User: A phenylalanine sits on a strand of my target, a lipocalin-like domain-containing protein from Flavobacterium. How does this minibinder meet it?

Target: MVACSSTDGNDSGKNSVTDNYFNPPTWIQGTWKEDTTGAILIFTTNDIKYSFNNNTTSFSREITKFSYDYPQQISSTSNLYIVDFTQGLKGTLVRFNFVNESGTKIKSQGYLAGNYTKQ

Starting binder: EIVIELKDPVTIEFDDGSTLTVSKKGKDITVTNKGDTLIIKDVKNPDNTKITIKKKDGLEYVVIPFEDESEALTFVNGQLIPPMSKDQVKKLLQ

The predicted pose of the binder on its target:
């Protein structure tokens, strides 16, 4: 158990844990595989990560690295998770739009669109 | 593998029927995909923009390098994924 995680956010020595740019709802947290491409989405309590072709991107880390604006959470309900954020070296604004279809299936209708199965 | 220069608007149709359209608007390049629009701003020579289309291992790739080639817009099966570096693109397209 990580007891040190209760430390205030002024501690720069924990940058991989303190980058709290996202707040994914509990139903989406976990690891999901896109049914067609095999790409992986990972939602944690404070981050969203994407892995494809042996390349993993943490969107919180990119926001920190490039000093992008905080994501704008548009919706976070039991059925819908929508958030706007900036990603990539050139700073592209994108929108995640996830629909909760069942406990093992979600669908993205926005950025990284597709049908995802919980792993 | 097909490489297209952006002289006129380019429309790419993926196997699922969805489309990707690349066009110019002044100094900007507009990429429209599934109703979403991305803009590449302040391109010196928009006509020199190269669009690479390749199928590999059952997946459809479209790669549009930025003018400085630091990264490339990358689509897999019509889906924008995080931009890839020059080296990652080379590895992907081999």
């Amino acid at each position: 158990m990580v007891a040190c995680s209760s430390t205030d956010g002024n501690d720069s020595g924990k940058n991989s844990v303190t980058d709290n740019y996202f707040n994914p709802p509990t139903w989406i947290q976990g690891t999901w595989k896109e049914d067609t491409t095999g790409a992986i989405l990972i939602f944690t309590t404070n981050d969203i990560k994407y892995s494809f072709n042996n390349n993993t991107t943490s969107f919180s880390r990119e926001i920190t690295k490039f000093s992008y604006d905080y994501p704008q959470q548009i919706s976070s309900t039991s059925n819908l998770y929508i958030v706007d954020f900036t990603q990539g070296l050139k700073g592209t604004l994108v929108r995640f739009n996830f629909v909760n279809e069942s406990g093992t299936k979600i669908k993205s209708q926005g950025y990284l669109a597709g049908n995802y199965t919980k792993q | 593998e097909i490489v297209i220069e952006l002289k006129d608007p380019v429309t790419i149709e993926f196997d699922d029927g969805s489309t990707l359209t690349v066009s110019k608007k002044g100094k900007d390049i507009t990429v429209t995909n599934k109703g979403d629009t991305l803009i590449i701003k302040d391109v010196k020579n928009p006509d020199n923009t190269k669009i690479t289309i390749k199928k590999k291992d059952g997946l459809e790739y479209v790669v549009i390098p930025f003018e400085d080639e630091s990264e490339a817009l990358t689509f897999v099966n019509g889906q924008l994924i995080p931009p890839m570096s020059k080296d990652q693109v080379k590895k992907l397209l081999q």

Model: That is the target's Phe52, against which the binder's Leu59, Tyr61, Val76 and Ile81 gather. All structures here, and all verdicts on binding, are computed rather than measured.

User: Evaluate Leu38 to Arg with Ile39 to Thr in the binder.

Model: This candidate probably far outperforms the start, and becomes the baseline. Arg38 lies against the target's Thr92, as leucine did, and Thr39 now grazes it. The binder's Ile40 and Asp42 gain contacts with target Lys90, while its Phe66 shifts from there to target Leu89. The strand may sit better, but neither substitution can be credited alone.

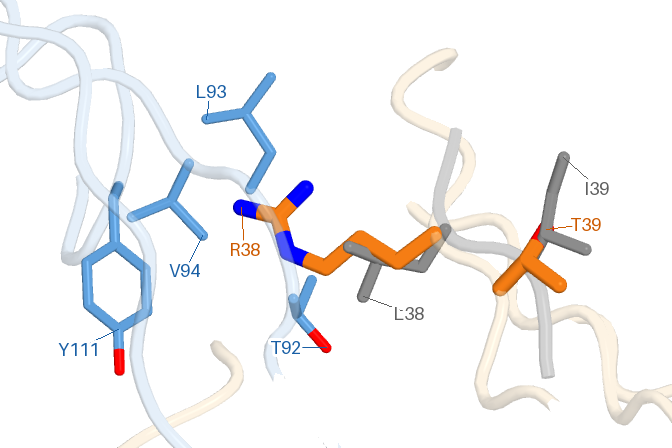
Leu38 to Arg and Ile39 to Thr near target Thr92, with old side chains gray, new ones orange and target residues blue. Dashes in these pictures mark polar contacts in a single prediction; only those that persist from model to model count as bonds in the text.

User: Do Asp42 to Glu, Val76 to Thr and Gln88 to Asp leave binding unchanged?

Model: No, predicted binding drops sharply, and no reliable complex emerges. Threonine puts a hydroxyl where valine met the target's Phe52, and aspartate may be too short for Gln88's hydrogen bond to target Asn55.

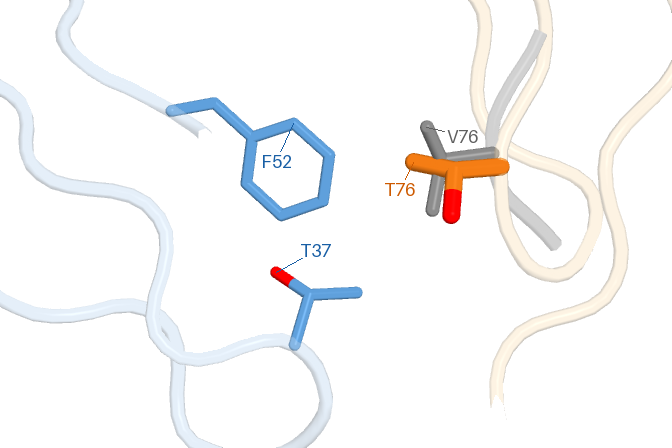
Val76 to Thr beside target Thr37 and Phe52.

User: I only have budget for improvements. Does Lys41 to Ser with Leu59 to Asn qualify?

Model: It doesn't; expected binding plunges, and the binder's placement becomes uncertain. Lys41 only brushed the target's Lys90, so suspicion falls on swapping leucine for a polar amide against target Phe52.

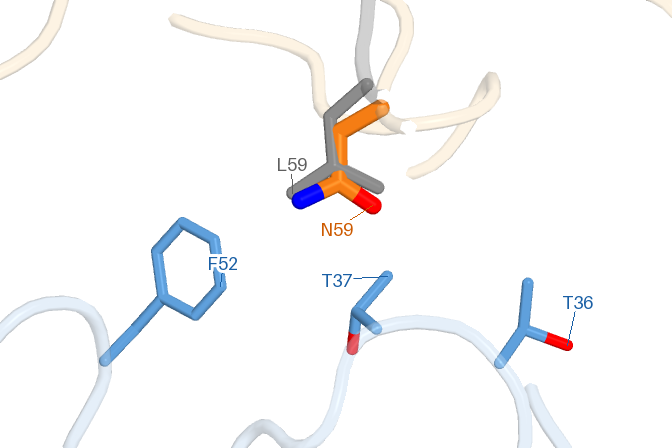
Leu59 to Asn near target Thr36, Thr37 and Phe52.

User: I need something at least as good as the baseline. Do Phe66 to Tyr, Gln79 to Arg and Gln88 to Arg clear that bar?

Model: No, the candidate is predicted to fall short. The arginines make hydrogen bonds to the target's backbone, Arg79 at Ala113 and Arg88 at Asn53 and Asn54. But Tyr66 moves from target Leu89 to Lys90, which the binder's Ile40 and Asp42 release. Those losses may outweigh the new bonds.

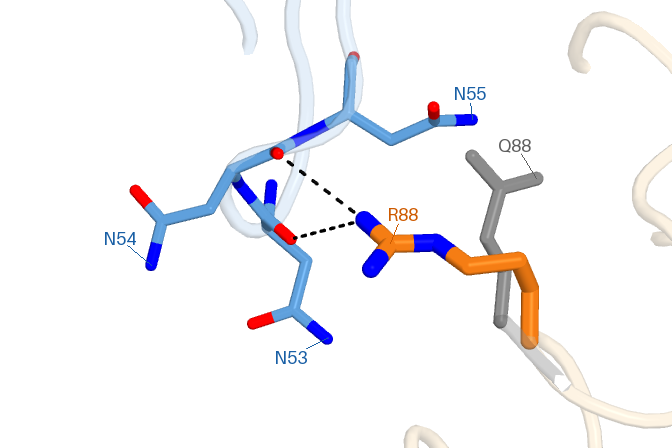
Gln88 to Arg beside target Asn53, Asn54 and Asn55.

User: How does Leu59 to Ala with Glu71 to Leu compare?

Model: It probably does far worse, with no convincing bound arrangement. Glu71 hardly reached the target's Leu89. Alanine is nonpolar, but likely too small to replace leucine against target Phe52.

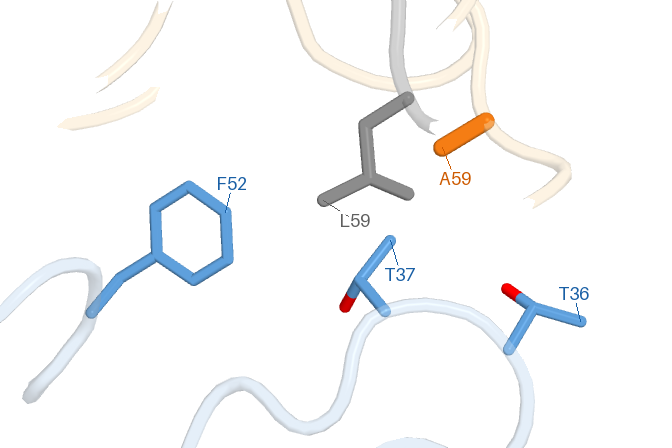
Leu59 to Ala near target Thr36, Thr37 and Phe52.

User: Is binding the same after Leu59 to Glu and Gln79 to Asn?

Model: No, computed binding falls steeply, and the docking is unresolved. Burying a charge against the target's Phe52 would be costly, and the shorter Asn79 may miss target Ala113, where glutamine rested.

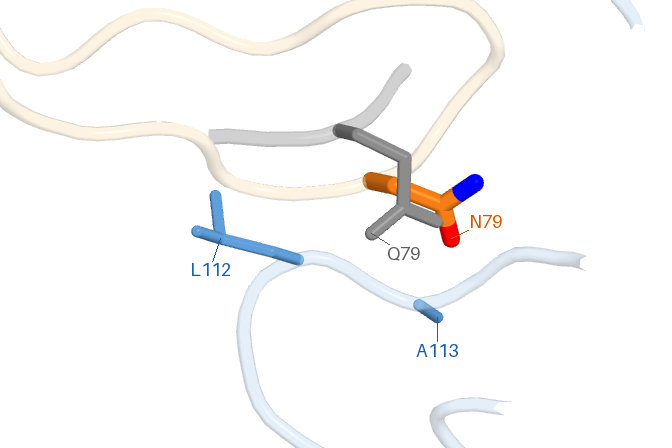
Gln79 to Asn beside target Leu112 and Ala113.

User: Does Pro82 to Ala with Leu92 to Glu earn a place in my budget?

Model: It doesn't; predicted binding is far weaker, without a dependable fit. Proline nestled against the target's Tyr50, Thr57 and Phe59, and Leu92 against target Asn53. Alanine offers less surface and probably loosens the loop.

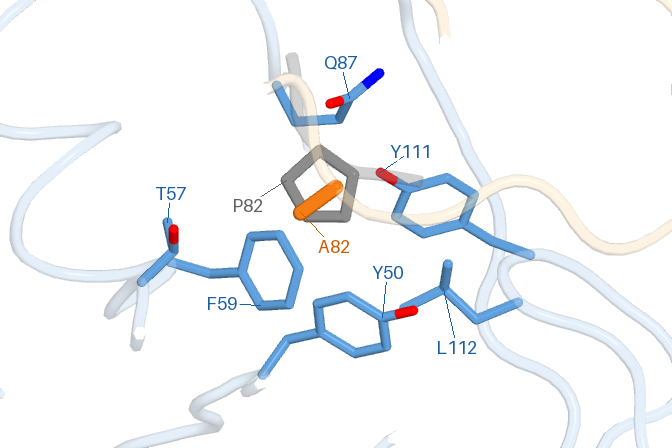
Pro82 to Ala among target Tyr50, Thr57, Phe59 and Tyr111.

User: Does Leu59 to Gln with Asp68 to Gln at least match the baseline?

Model: No, it is expected to fall far short, with no settled position on the target. It puts a polar group against target Phe52 and removes Asp68's salt bridge to target Lys90. Either could hurt.

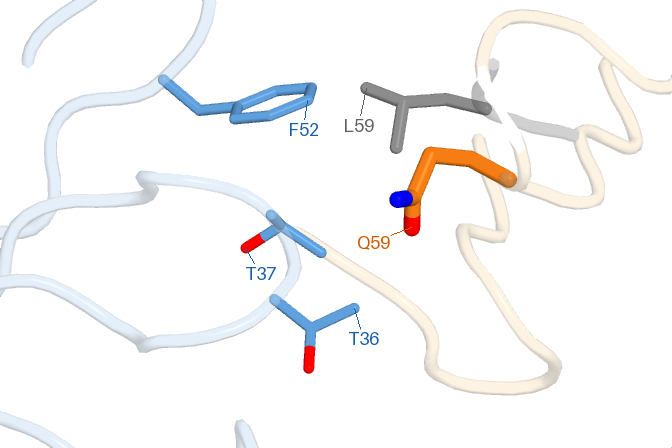
Leu59 to Gln near target Thr36, Thr37 and Phe52.

User: Assess Glu71 to Asp with Pro82 to Glu.

Model: It probably underperforms by a wide margin, yielding no trustworthy complex. Glu71's contact with the target's Leu89 was marginal, so the likelier cause is a flexible, charged residue replacing proline against target Tyr50 and Phe59.

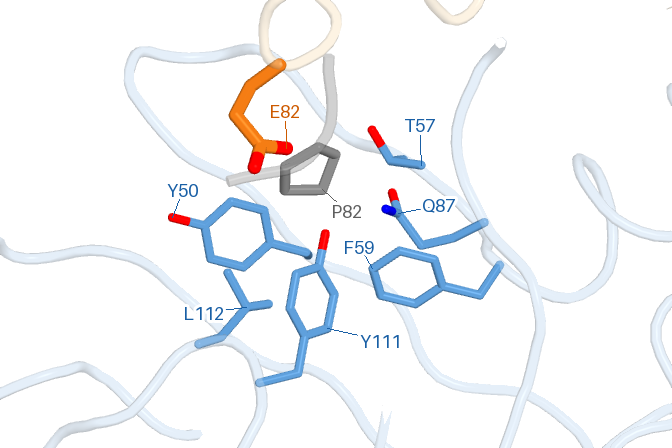
Pro82 to Glu among target Tyr50, Thr57, Phe59 and Tyr111.

User: Do Ile2 to Glu, Pro65 to Ala and Met84 to Phe leave binding as it is?

Model: No, predicted binding rises, and all three enter the baseline. Methionine only skimmed the target's Asn55, whereas Phe84 presses on both Asn55 and Phe52. The binder's Leu92 also reaches that ring, though its Ile81 leaves it and Asp68 loses its salt bridge. Positions 2 and 65 make no lasting contact, so aromatic packing is a plausible, unisolated explanation.

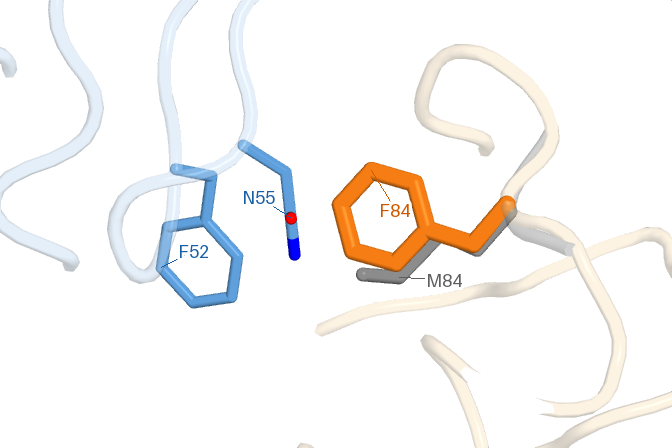
Met84 to Phe beside target Phe52 and Asn55.

User: Does Phe84 to Tyr with Leu92 to Thr qualify as an improvement?

Model: It doesn't; modelled binding drops heavily. Tyr84 hydrogen-bonds to the target's Asn53 but gives up the packing on Phe52 and Asn55, while Thr92 loses leucine's hold on target Phe52 and Asn53. Polar bonding seems a poor exchange for nonpolar cover here.

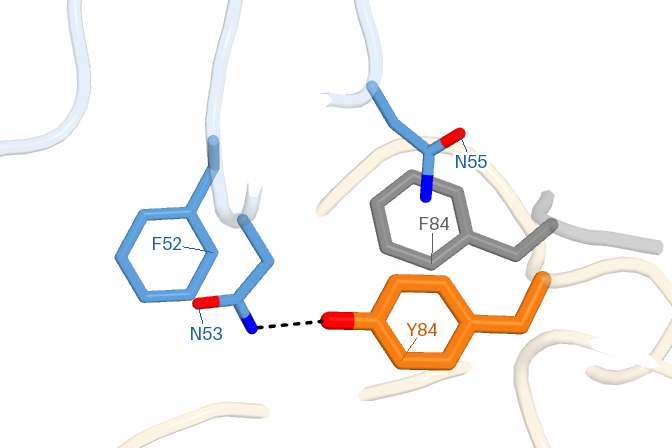
Phe84 to Tyr near target Phe52, Asn53 and Asn55.

User: Do Glu71 to Tyr, Ile81 to Tyr and Gln88 to Asp clear my bar?

Model: No, they are predicted to miss it badly, leaving the binding mode unclear. Tyr71 removes a negative charge near the target's Glu62, but Tyr81 may crowd the space isoleucine filled by target Tyr50 and Leu112. Asp88 again endangers the bond to target Asn55.

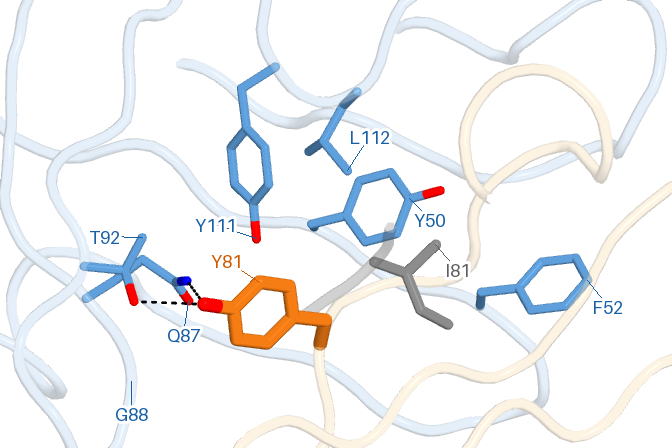
Ile81 to Tyr among target Tyr50, Phe52 and Leu112.

User: Evaluate Arg38 to Gly with Pro82 to Trp.

Model: It probably trails the baseline by far, with no credible docking. Glycine removes the side chain lying on the target's Thr92. Tryptophan may be too bulky for proline's niche among target Tyr50, Thr57, Phe59, Tyr111 and Leu112.

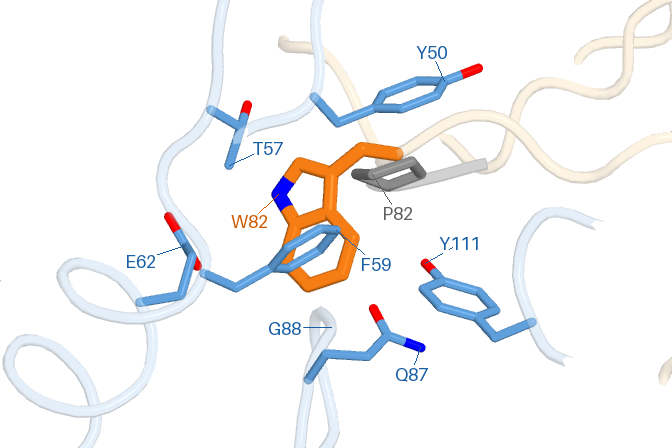
Pro82 to Trp among target Tyr50, Thr57, Phe59 and Tyr111.

User: Is binding unchanged by Tyr61 to Val and Thr74 to Val?

Model: No, it is computed to go up, making this the baseline. Tyr61 touched the target's Phe52, but neither valine steadily touches the target. The binder's Ile81 regains that ring as its Leu92 leaves, and Gln88 loses its hydrogen bond. These contacts don't explain the gain; valine's liking for strands might contribute.

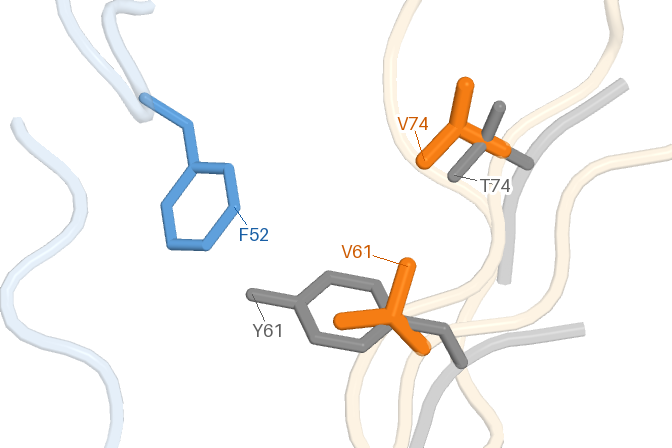
Tyr61 to Val and Thr74 to Val, with target Phe52.

User: Is Leu59 to Val with Phe66 to Tyr worth my budget?

Model: It isn't; expected binding declines. Leucine sat firmly on the target's Thr37 and Phe52, which the shorter valine merely grazes. Tyr66 loses phenylalanine's contact with target Leu89, as does the binder's Leu73.

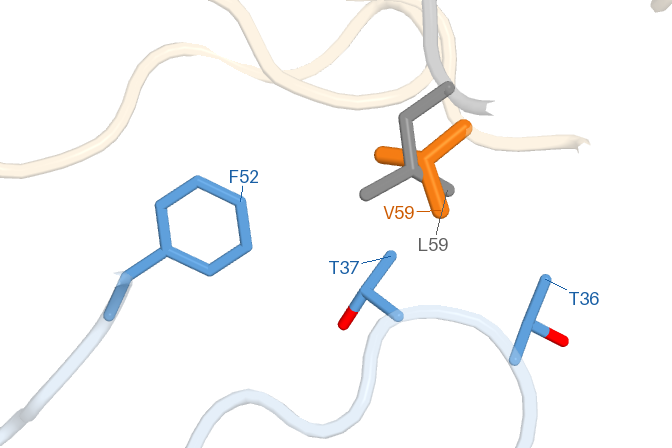
Leu59 to Val near target Thr36, Thr37 and Phe52.

User: Does Ile40 to Ala with Glu69 to Arg hold up against the baseline?

Model: No, it is predicted to fall far below, with no assured placement. Both original residues engaged the target's Lys90, isoleucine by packing and glutamate by a salt bridge. Alanine likely loses reach, and arginine would repel the lysine.

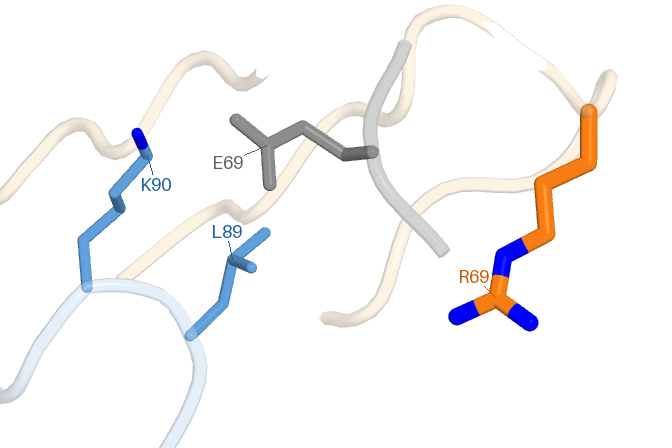
Glu69 to Arg near target Leu89 and Lys90, with the candidate laid onto the baseline's pose.

User: Which design is best overall, and what does this target want?

Model: The best carries Ile2 to Glu, Leu38 to Arg, Ile39 to Thr, Tyr61 to Val, Pro65 to Ala, Thr74 to Val and Met84 to Phe. It has a confidently modelled interface and is predicted to bind far better than the start.

Final binder: EEVIELKDPVTIEFDDGSTLTVSKKGKDITVTNKGDTRTIKDVKNPDNTKITIKKKDGLEVVVIAFEDESEALVFVNGQLIPPFSKDQVKKLLQ

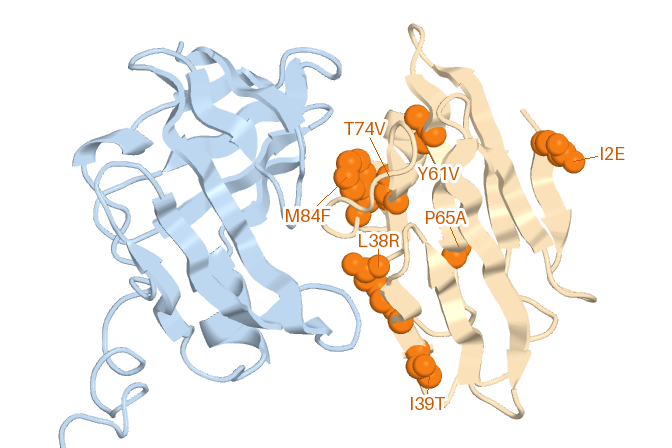
The final complex, target pale blue and binder pale orange, with side chains that differ from the start as orange spheres.

Substitutions came in groups, so each preference is an inference. The predictions favor nonpolar cover of the target's Phe52 by binder Leu59, Val76, Ile81 and Phe84, with compact Pro82 against target Tyr50 and Phe59. Along the target's Leu89, Lys90 and Thr92, they favor binder Phe66, Ile40, acidic Glu69 and long Arg38. Binder Gln79, Gln88 and Leu92 line the rim, at target Ala113, Asn55 and Asn53 respectively.

In the binder, they argue against smaller or polar residues at 59, replacing Pro82, tyrosine at 66, 81 or 84, aspartate at 88, and positive charge at 69.